# Reading a nanobody interface on a FimD/PapC domain

The surface covered by the binder is a patch of short strands and loops, with aromatic and aliphatic side chains among polar and charged ones. It belongs to a FimD/PapC C-terminal domain-containing protein from Enterobacterales, perhaps just one domain of it. The binder is a 122-residue nanobody. Every structure and binding effect here is computed, not measured.

Target: SFNSAKVRFIQQSLMTLTHRGKPVPFGAMVSRDDNGSDTIVGEDGEVYLSGLSPAGTLKIQWGEGSDKQCSVKYQLPESKQPLLRLKTECI

Starting nanobody: QVQLVESGGGLVQAGASLRLSCAASGSVFDFDYEVTGWYRQAPGKQRELVAAISNDSHLKNYADSVKGRFTISRDRAKNMVYLQMNSLKPEDTAVYYCNFFEFDFFVDEISWGQGTQVTVSS

In silico complex, binder last:
């Protein structure tokens, strides 16, 4: 845990994920390749990711097999804004 | 840090019912989780989504394999999320986990718990 558990000065990313023209399923699992904590997909394919590396890969999974998962390869824009907003296809 | 504790698993015959519970332990539990979900993992397989529920219970999602048989629900007064599992099949055999997400600059992250084993014999 951090020294100040309730105070975070960490850039957040809001990604809106689509897969085959539809939002990624509500509740799908998201794992990161940068040692950040896993999270899950909210409404409308939205994922909030704290402290994401400038570039990397997310794995999105909601079941067994290739038809129940997809991947996001991302590159964050250089920005000082506390919240980055990205619309990204999950392949 | 908040730990989630799954309970309610067991060994049952096909066609039986079980009710799983997800409770928080540790510090005061915040009822405003944006999403809470139930997940399962069978040996040698990847963890899969079983059901998810929004914090106000207006949105629910179920895996195709459990639709009509499983119901996710939330009891805010007891700080609990439940999975009612009816008409259980051998393919439902797995360790079941709950997890949640809350978007907030101030909230600690929660890791996967130990899970609760559900075994359905034919």
């Amino acid at each position: 845990s951090f020294n100040s558990a309730k105070v975070r000065f960490i850039q957040q990313s809001l990604m809106t994920l689509t897969h085959r023209g539809k939002p990624v399923p509500f509740g799908a699992m998201v794992s990161r390749d940068d040692n950040g904590s896993d999270t899950i997909v909210g409404e409308d394919g939205e994922v909030y990711l704290s402290g994401l590396s400038p570039a990397g890969t997310l794995k999105i999974q909601w079941g067994e097999g290739s038809d129940k998962q997809c991947s996001v390869k991302y590159q964050l824009p250089e920005s000082k804004q506390p919240l980055l907003r990205l619309k990204t296809e999950c392949i | 840090q908040v730990q989630l504790v799954e309970s309610g698993g067991g060994l049952v015959q096909a066609g039986a019912s079980l009710r799983l519970s997800c409770a928080a332990s540790g510090s005061v539990f915040d009822f405003d989780y944006e999403v809470t979900g139930w997940y399962r993992q069978a040996p040698g397989k990847q963890r899969e989504l079983v059901a998810a529920i929004s914090n106000d219970s207006h949105l629910k999602n179920y895996a195709d394999s459990v639709k009509g048989r499983f119901t996710i629900s939330r009891d805010r007064a007891k700080n609990m999320v439940y999975l009612q599992m009816n008409s259980l099949k051998p393919e439902d055999t797995a360790v079941y986990y709950c997890n949640f997400f809350e978007f907030d600059f101030f909230v600690d992250e929660i890791s996967w718990g130990q899970g609760t084993q559900v075994t359905v014999s034919s």

Numbering is sequential along each chain, not by an antibody scheme. Each step changes the running best, initially the starting nanobody.

## Step 1: F101L/D108F

We try F101L/D108F in CDR3; predicted binding rises. Aromatic F108 lies against the target's Y48, and its backbone hydrogen-bonds to target S50, whereas the aspartate hardly made contact. The smaller L101 only grazes target T39 and I40. F108 may replace the Y48 contact that binder positions 101 and 103 lose. Both changes are kept.

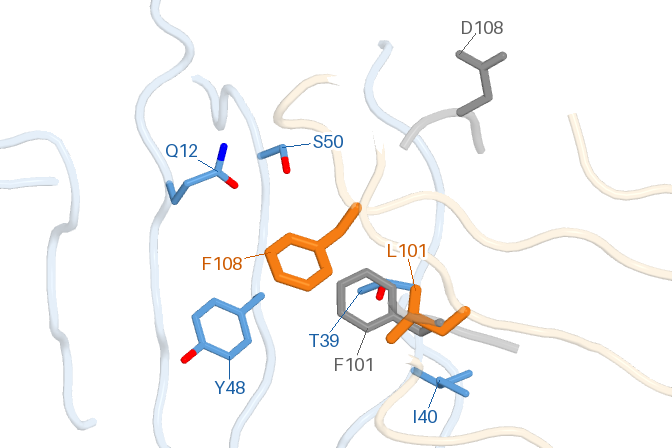
F101L/D108F near target T39, I40, Y48 and S50, with the old binder overlaid on the new pose: old side chains gray, new orange, target blue. Dashes in these pictures mark polar contacts in a single prediction; some don't hold up in repeat predictions, and the text doesn't count them.

## Step 2: I53P/L59F

Seemingly, the I53P/L59F variant has far lower predicted affinity than the running best. It cannot be placed reliably. In CDR2, L59 had rested against target F26 and E43, while I53 just brushed F26. Proline may distort the backbone here.

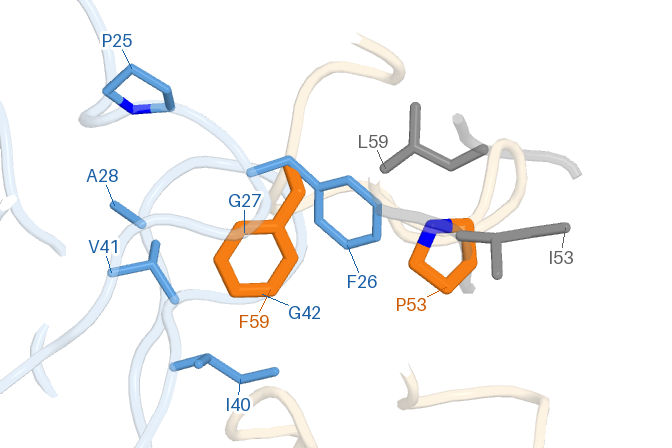
I53P/L59F overlaid on the earlier pose, near target F26, G27 and I40.

## Step 3: S54Q/L101I

Modelling S54Q/L101I suggests much poorer binding. No dependable pose emerges. Both original residues touched the target only lightly, so their contacts do not explain the loss.

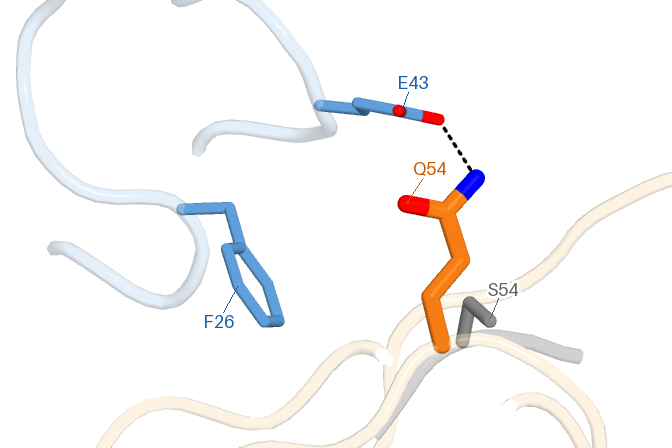
S54Q beside target F26 and E43.

## Step 4: E34L/K60M

With E34L/K60M, predicted binding holds roughly steady. In CDR1, L34 gains a nonpolar contact with target Y48, but M60 drifts off target F26, and binder L49 loses its backbone hydrogen bond to target W62. Gains and losses may cancel. Neither change is kept.

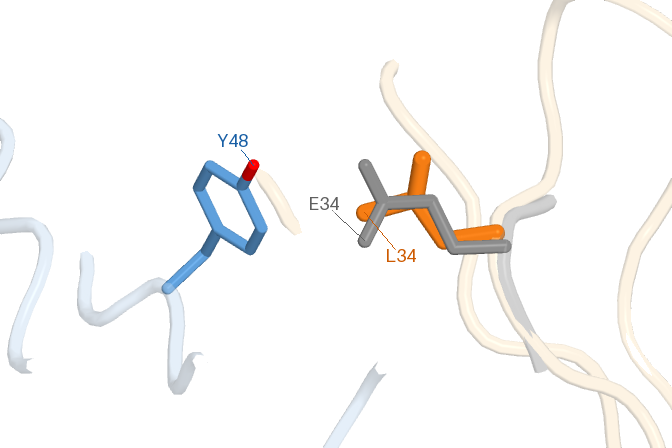
E34L beside target Y48.

## Step 5: I53V/L59Y

The I53V/L59Y variant's computed affinity is about the same. Y59 covers target F26 and E43 as leucine did, and V53 stays marginal. Position 59 apparently has room for a ring, but the running best stands.

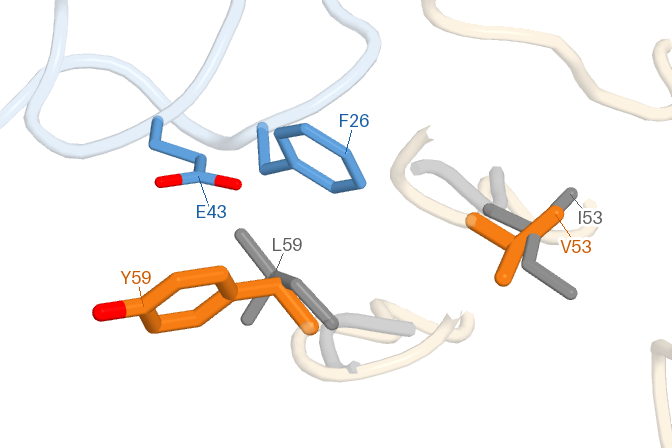
I53V/L59Y beside target F26 and E43.

## Step 6: L59W/N61W

Modelling L59W/N61W suggests far weaker binding, with no trustworthy pose. Binder N61 had touched target F26 and hydrogen-bonded to its backbone. Tryptophan is unlikely to reproduce that geometry, and two large rings may crowd the site.

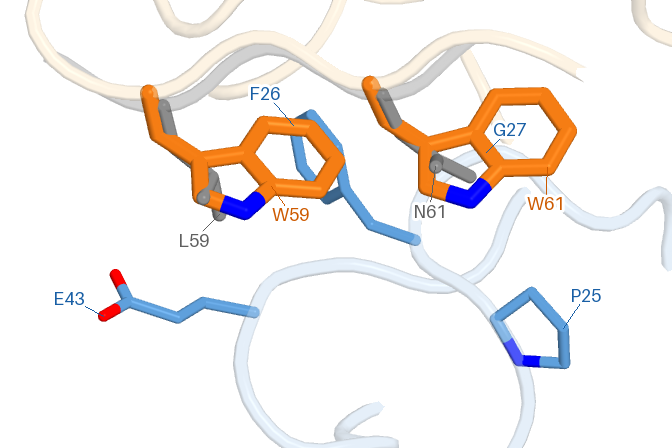
L59W/N61W overlaid on the earlier pose, near target F26, G27 and E43.

## Step 7: L59K/E109D

We try L59K/E109D; binding drops sharply, per the model. K59 leaves target F26 and touches target E43 without forming a salt bridge. D109 gains a hydrogen bond to target S37. A nearby opposite charge is no guarantee of a useful pair.

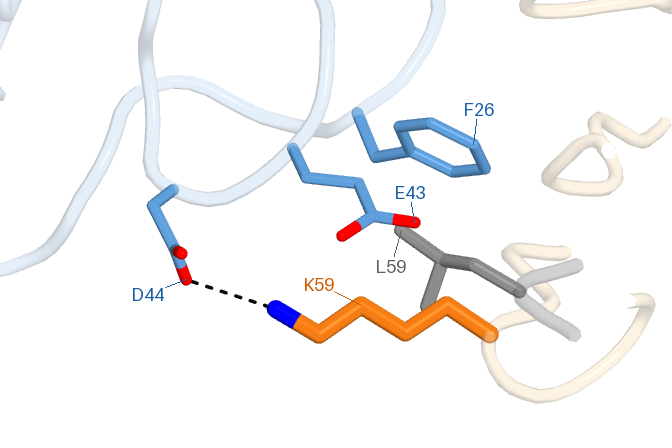
L59K near target F26, E43 and D44.

## Step 8: S54G/F108L

The S54G/F108L variant's predicted affinity is lower. L108 retains the contacts with target Y48 and S50, and G54 still skims target F26, though binder H58 loses a hydrogen bond to target E43. Leucine may cover less surface than phenylalanine, or glycine may loosen CDR2.

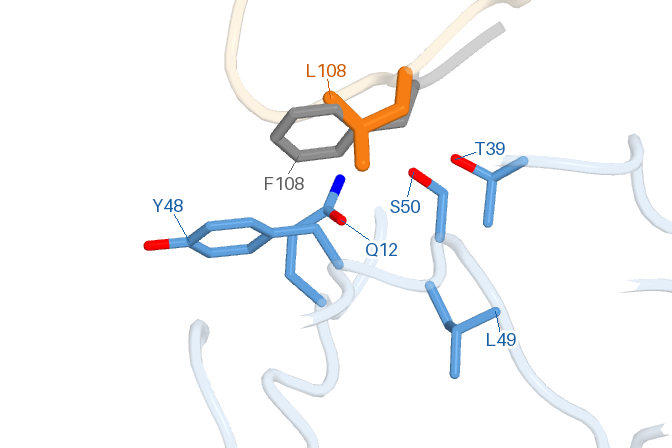
F108L among target Q12, Y48, L49 and S50.

## Step 9: L59E/L101E

Modelling L59E/L101E suggests much poorer binding. E59 keeps its contacts but brings a negative charge near target E43. E101 hydrogen-bonds to target T39, yet places a charge beside nonpolar target I40, where shedding water may be costly. Either could be responsible.

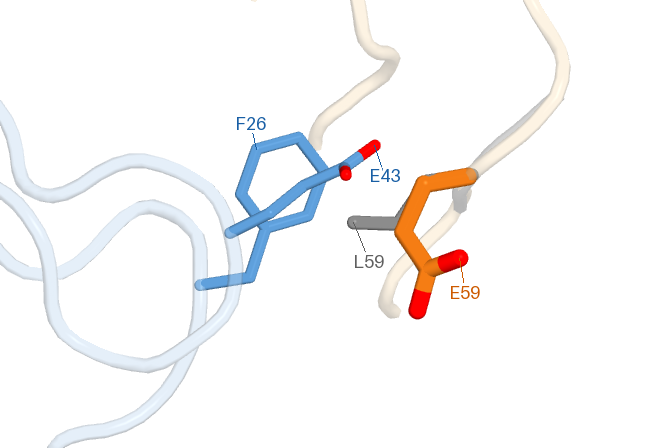
L59E beside target F26 and E43.

## Step 10: N61D/V107R

With N61D/V107R, predicted binding falls. D61 loses the hydrogen bond to target F26's backbone, plausibly because aspartate lacks asparagine's donor group. R107 remains as peripheral as the valine was.

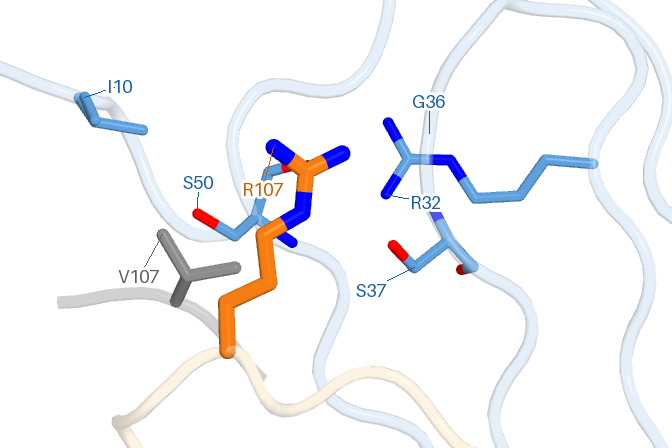
V107R near target I10, S37 and S50.

## Step 11: V35W/L59N

Seemingly, V35W/L59N has far lower affinity, as modelled. Its placement is uncertain. Binder V35 had nestled against target F26 and I40, a space that tryptophan may overfill, though L59N could also contribute.

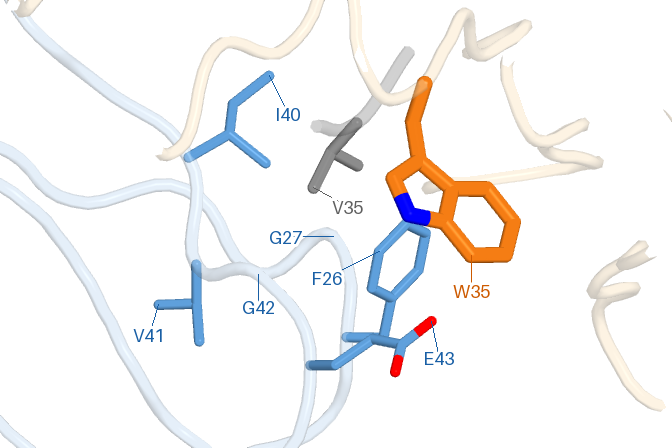
V35W among target F26, I40 and G42.

## Step 12: L59W/F106E

Modelling L59W/F106E suggests essentially unchanged binding. W59 keeps leucine's contacts and hydrogen-bonds to target E43. E106 preserves a backbone hydrogen bond to target Q12 and adds a bond to target I10's backbone. The pair is not kept, but tolerance of W59 here points toward N61W, or the combination, as the trouble in step 6.

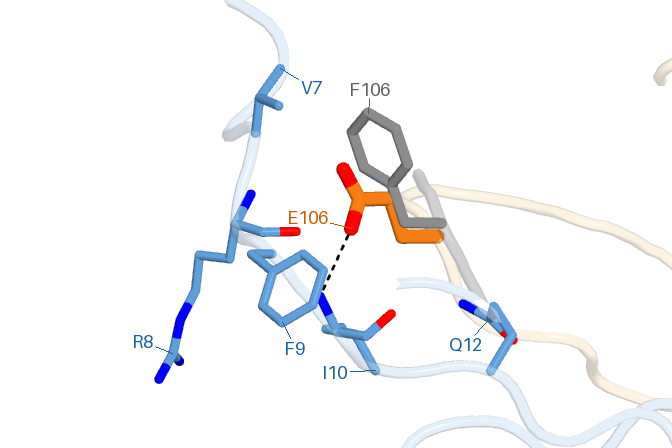
F106E beside target I10 and Q12.

## Step 13: A52P/L59V

We try A52P/L59V; predicted binding drops steeply. P52 still meets target F26, but V59 loses steady contact and binder N61 lets go of F26. A new salt bridge from binder K60 to target E43 apparently cannot make up for the disturbed CDR2.

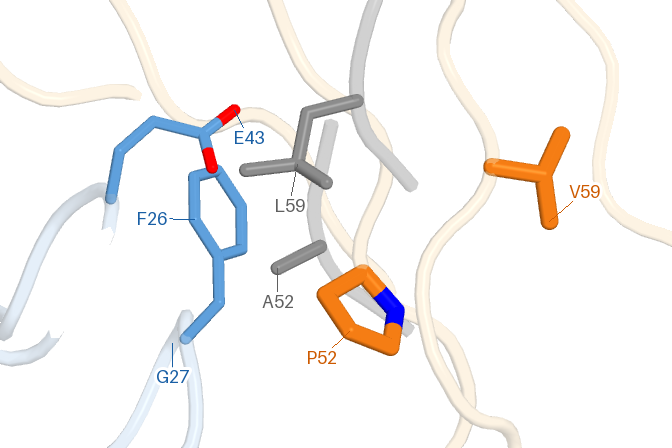
A52P/L59V near target F26, G27 and E43.

## Step 14: S54Y/F105Y

The S54Y/F105Y variant's computed affinity is lower. Y54 gains contact with target F26 and a hydrogen bond to target E43. However, Y105 makes no lasting contact, binder V35 leaves target I40, and framework contacts with target E64 disappear. A local gain may cost fit elsewhere.

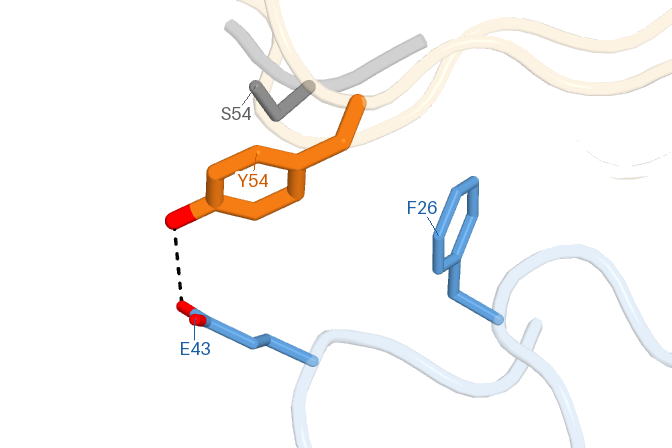
S54Y beside target F26 and E43.

## Step 15: V35N/S54Y

Modelling V35N/S54Y suggests far poorer binding, and no pose is convincing. Y54 still allowed a pose in step 14, so suspicion falls on N35, a polar amide where valine met nonpolar target F26 and I40.

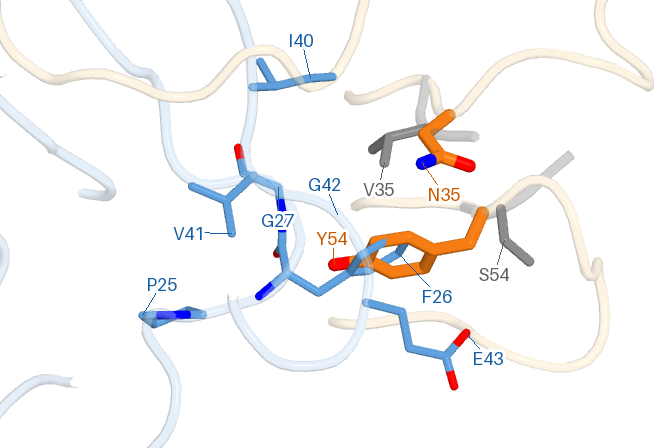
V35N/S54Y overlaid on the earlier pose, near target F26, I40 and E43.

## Step 16: L101H/F106Y

With L101H/F106Y, binding drops, per the model. H101 hydrogen-bonds to target T39 and reaches I40 and Y48, while Y106 shifts from target I10 and Q12 to V7. Binder F108 loses its hold on target Y48 and S50, suggesting an unfavorable rearrangement of CDR3.

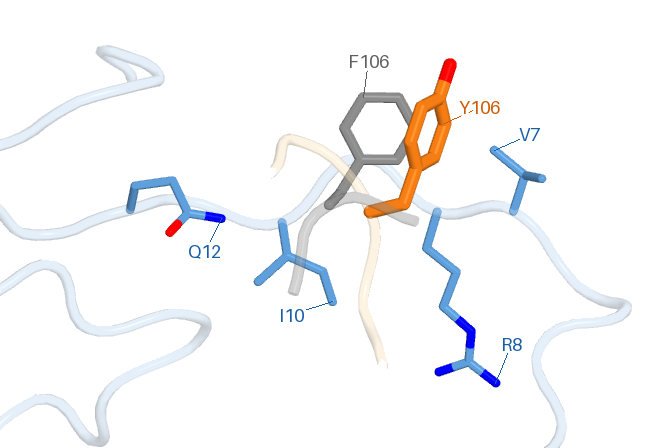
F106Y near target V7, I10 and Q12.

## Step 17: F103V/F106D

The F103V/F106D variant's predicted affinity is higher. V103 settles against target Y48, whereas phenylalanine only grazed target Q12. D106 keeps the backbone hydrogen bond to Q12 and trades target I10 for P82. Binder K45 also gains a salt bridge with target E64. Smaller side chains may let CDR3 seat better. Both changes are kept.

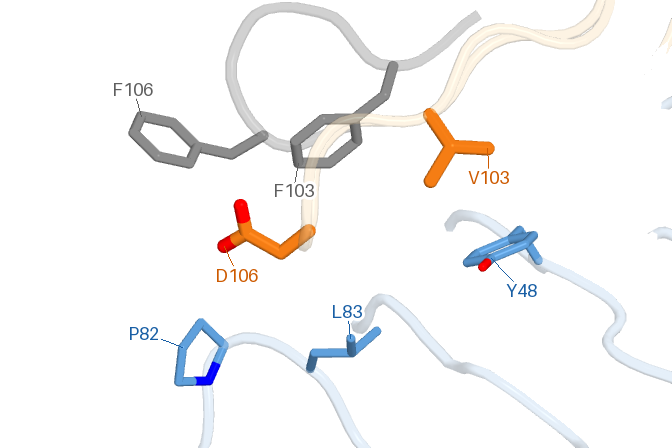
F103V/F106D near target Y48, P82 and L83, with the old binder overlaid on the new pose.

## Step 18: L59E/I110N

Modelling L59E/I110N suggests better binding. N110 gives up isoleucine's contact with target I40 but hydrogen-bonds to T39, a good match of amide and hydroxyl. E59 touches target F26 and no longer E43, and binder R47 gains a salt bridge with target D38. Both changes are kept. E59's acceptance here makes L101E the likelier culprit in step 9, although the background differs.

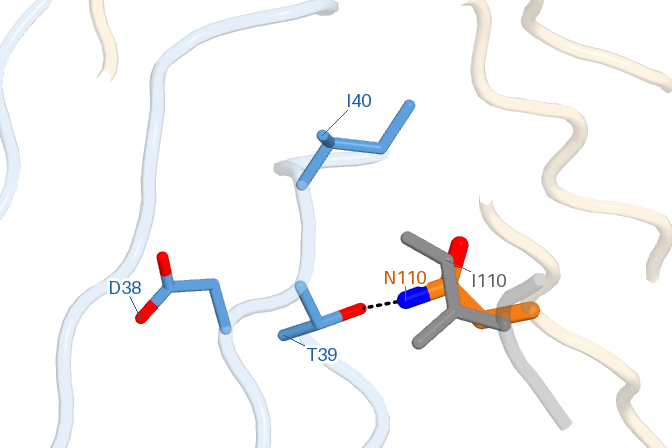
I110N beside target D38, T39 and I40.

## Step 19: V35F/L101I

We try V35F/L101I; predicted binding drops sharply. F35 adds target I40 to its contacts, and I101 touches I40 as leucine did. But framework Y39 loses close contact with target G27, and framework L49 with target W62. The ring may wedge the surfaces apart, though I101 was also present in step 3's large drop.

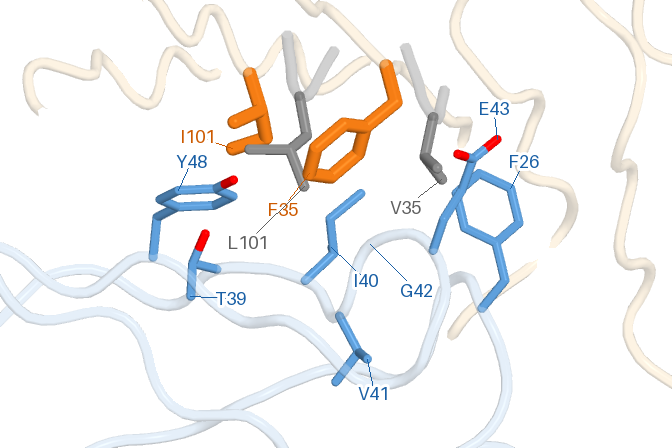
V35F/L101I among target F26, I40, G42 and Y48.

## What the target wants

The best design comes from step 18 and carries L59E/F101L/F103V/F106D/D108F/I110N. It is predicted to bind far better than the start, with a confidently modelled interface.

Final nanobody: QVQLVESGGGLVQAGASLRLSCAASGSVFDFDYEVTGWYRQAPGKQRELVAAISNDSHEKNYADSVKGRFTISRDRAKNMVYLQMNSLKPEDTAVYYCNFLEVDFDVFENSWGQGTQVTVSS

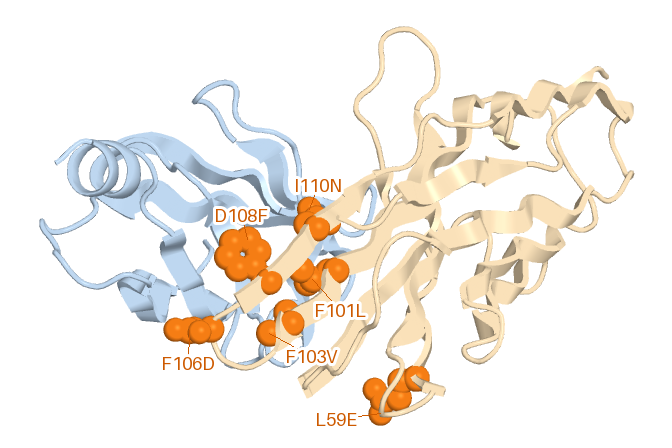
The final complex, target pale blue and binder pale orange, with side chains that differ from the start as orange spheres.

Around target F26, the predictions favor compact binder residues, V35, A52 and S54, with N61 hydrogen-bonding to the target's backbone. Binder position 59 can take leucine, aromatics or glutamate, depending on its partners; the tolerated variants all keep contact with F26.

In the framework, the modelled interface relies on Y39, L49 and W112 covering target G27, M29, I40 and W62. Binder R47 and D64 form salt bridges with target D38 and K68.

In CDR3, the predictions favor leucine at 101 against target I40, a small hydrophobic V103 and an aromatic F108 against target Y48, a short acidic D106 near target L83, and a polar N110 for target T39.

They disfavor bulky or polar replacements of binder V35, proline at 52 or 53, replacing S54 or N61, and isoleucine, glutamate or histidine at 101. Because the changes came in pairs, each single-position preference remains an inference.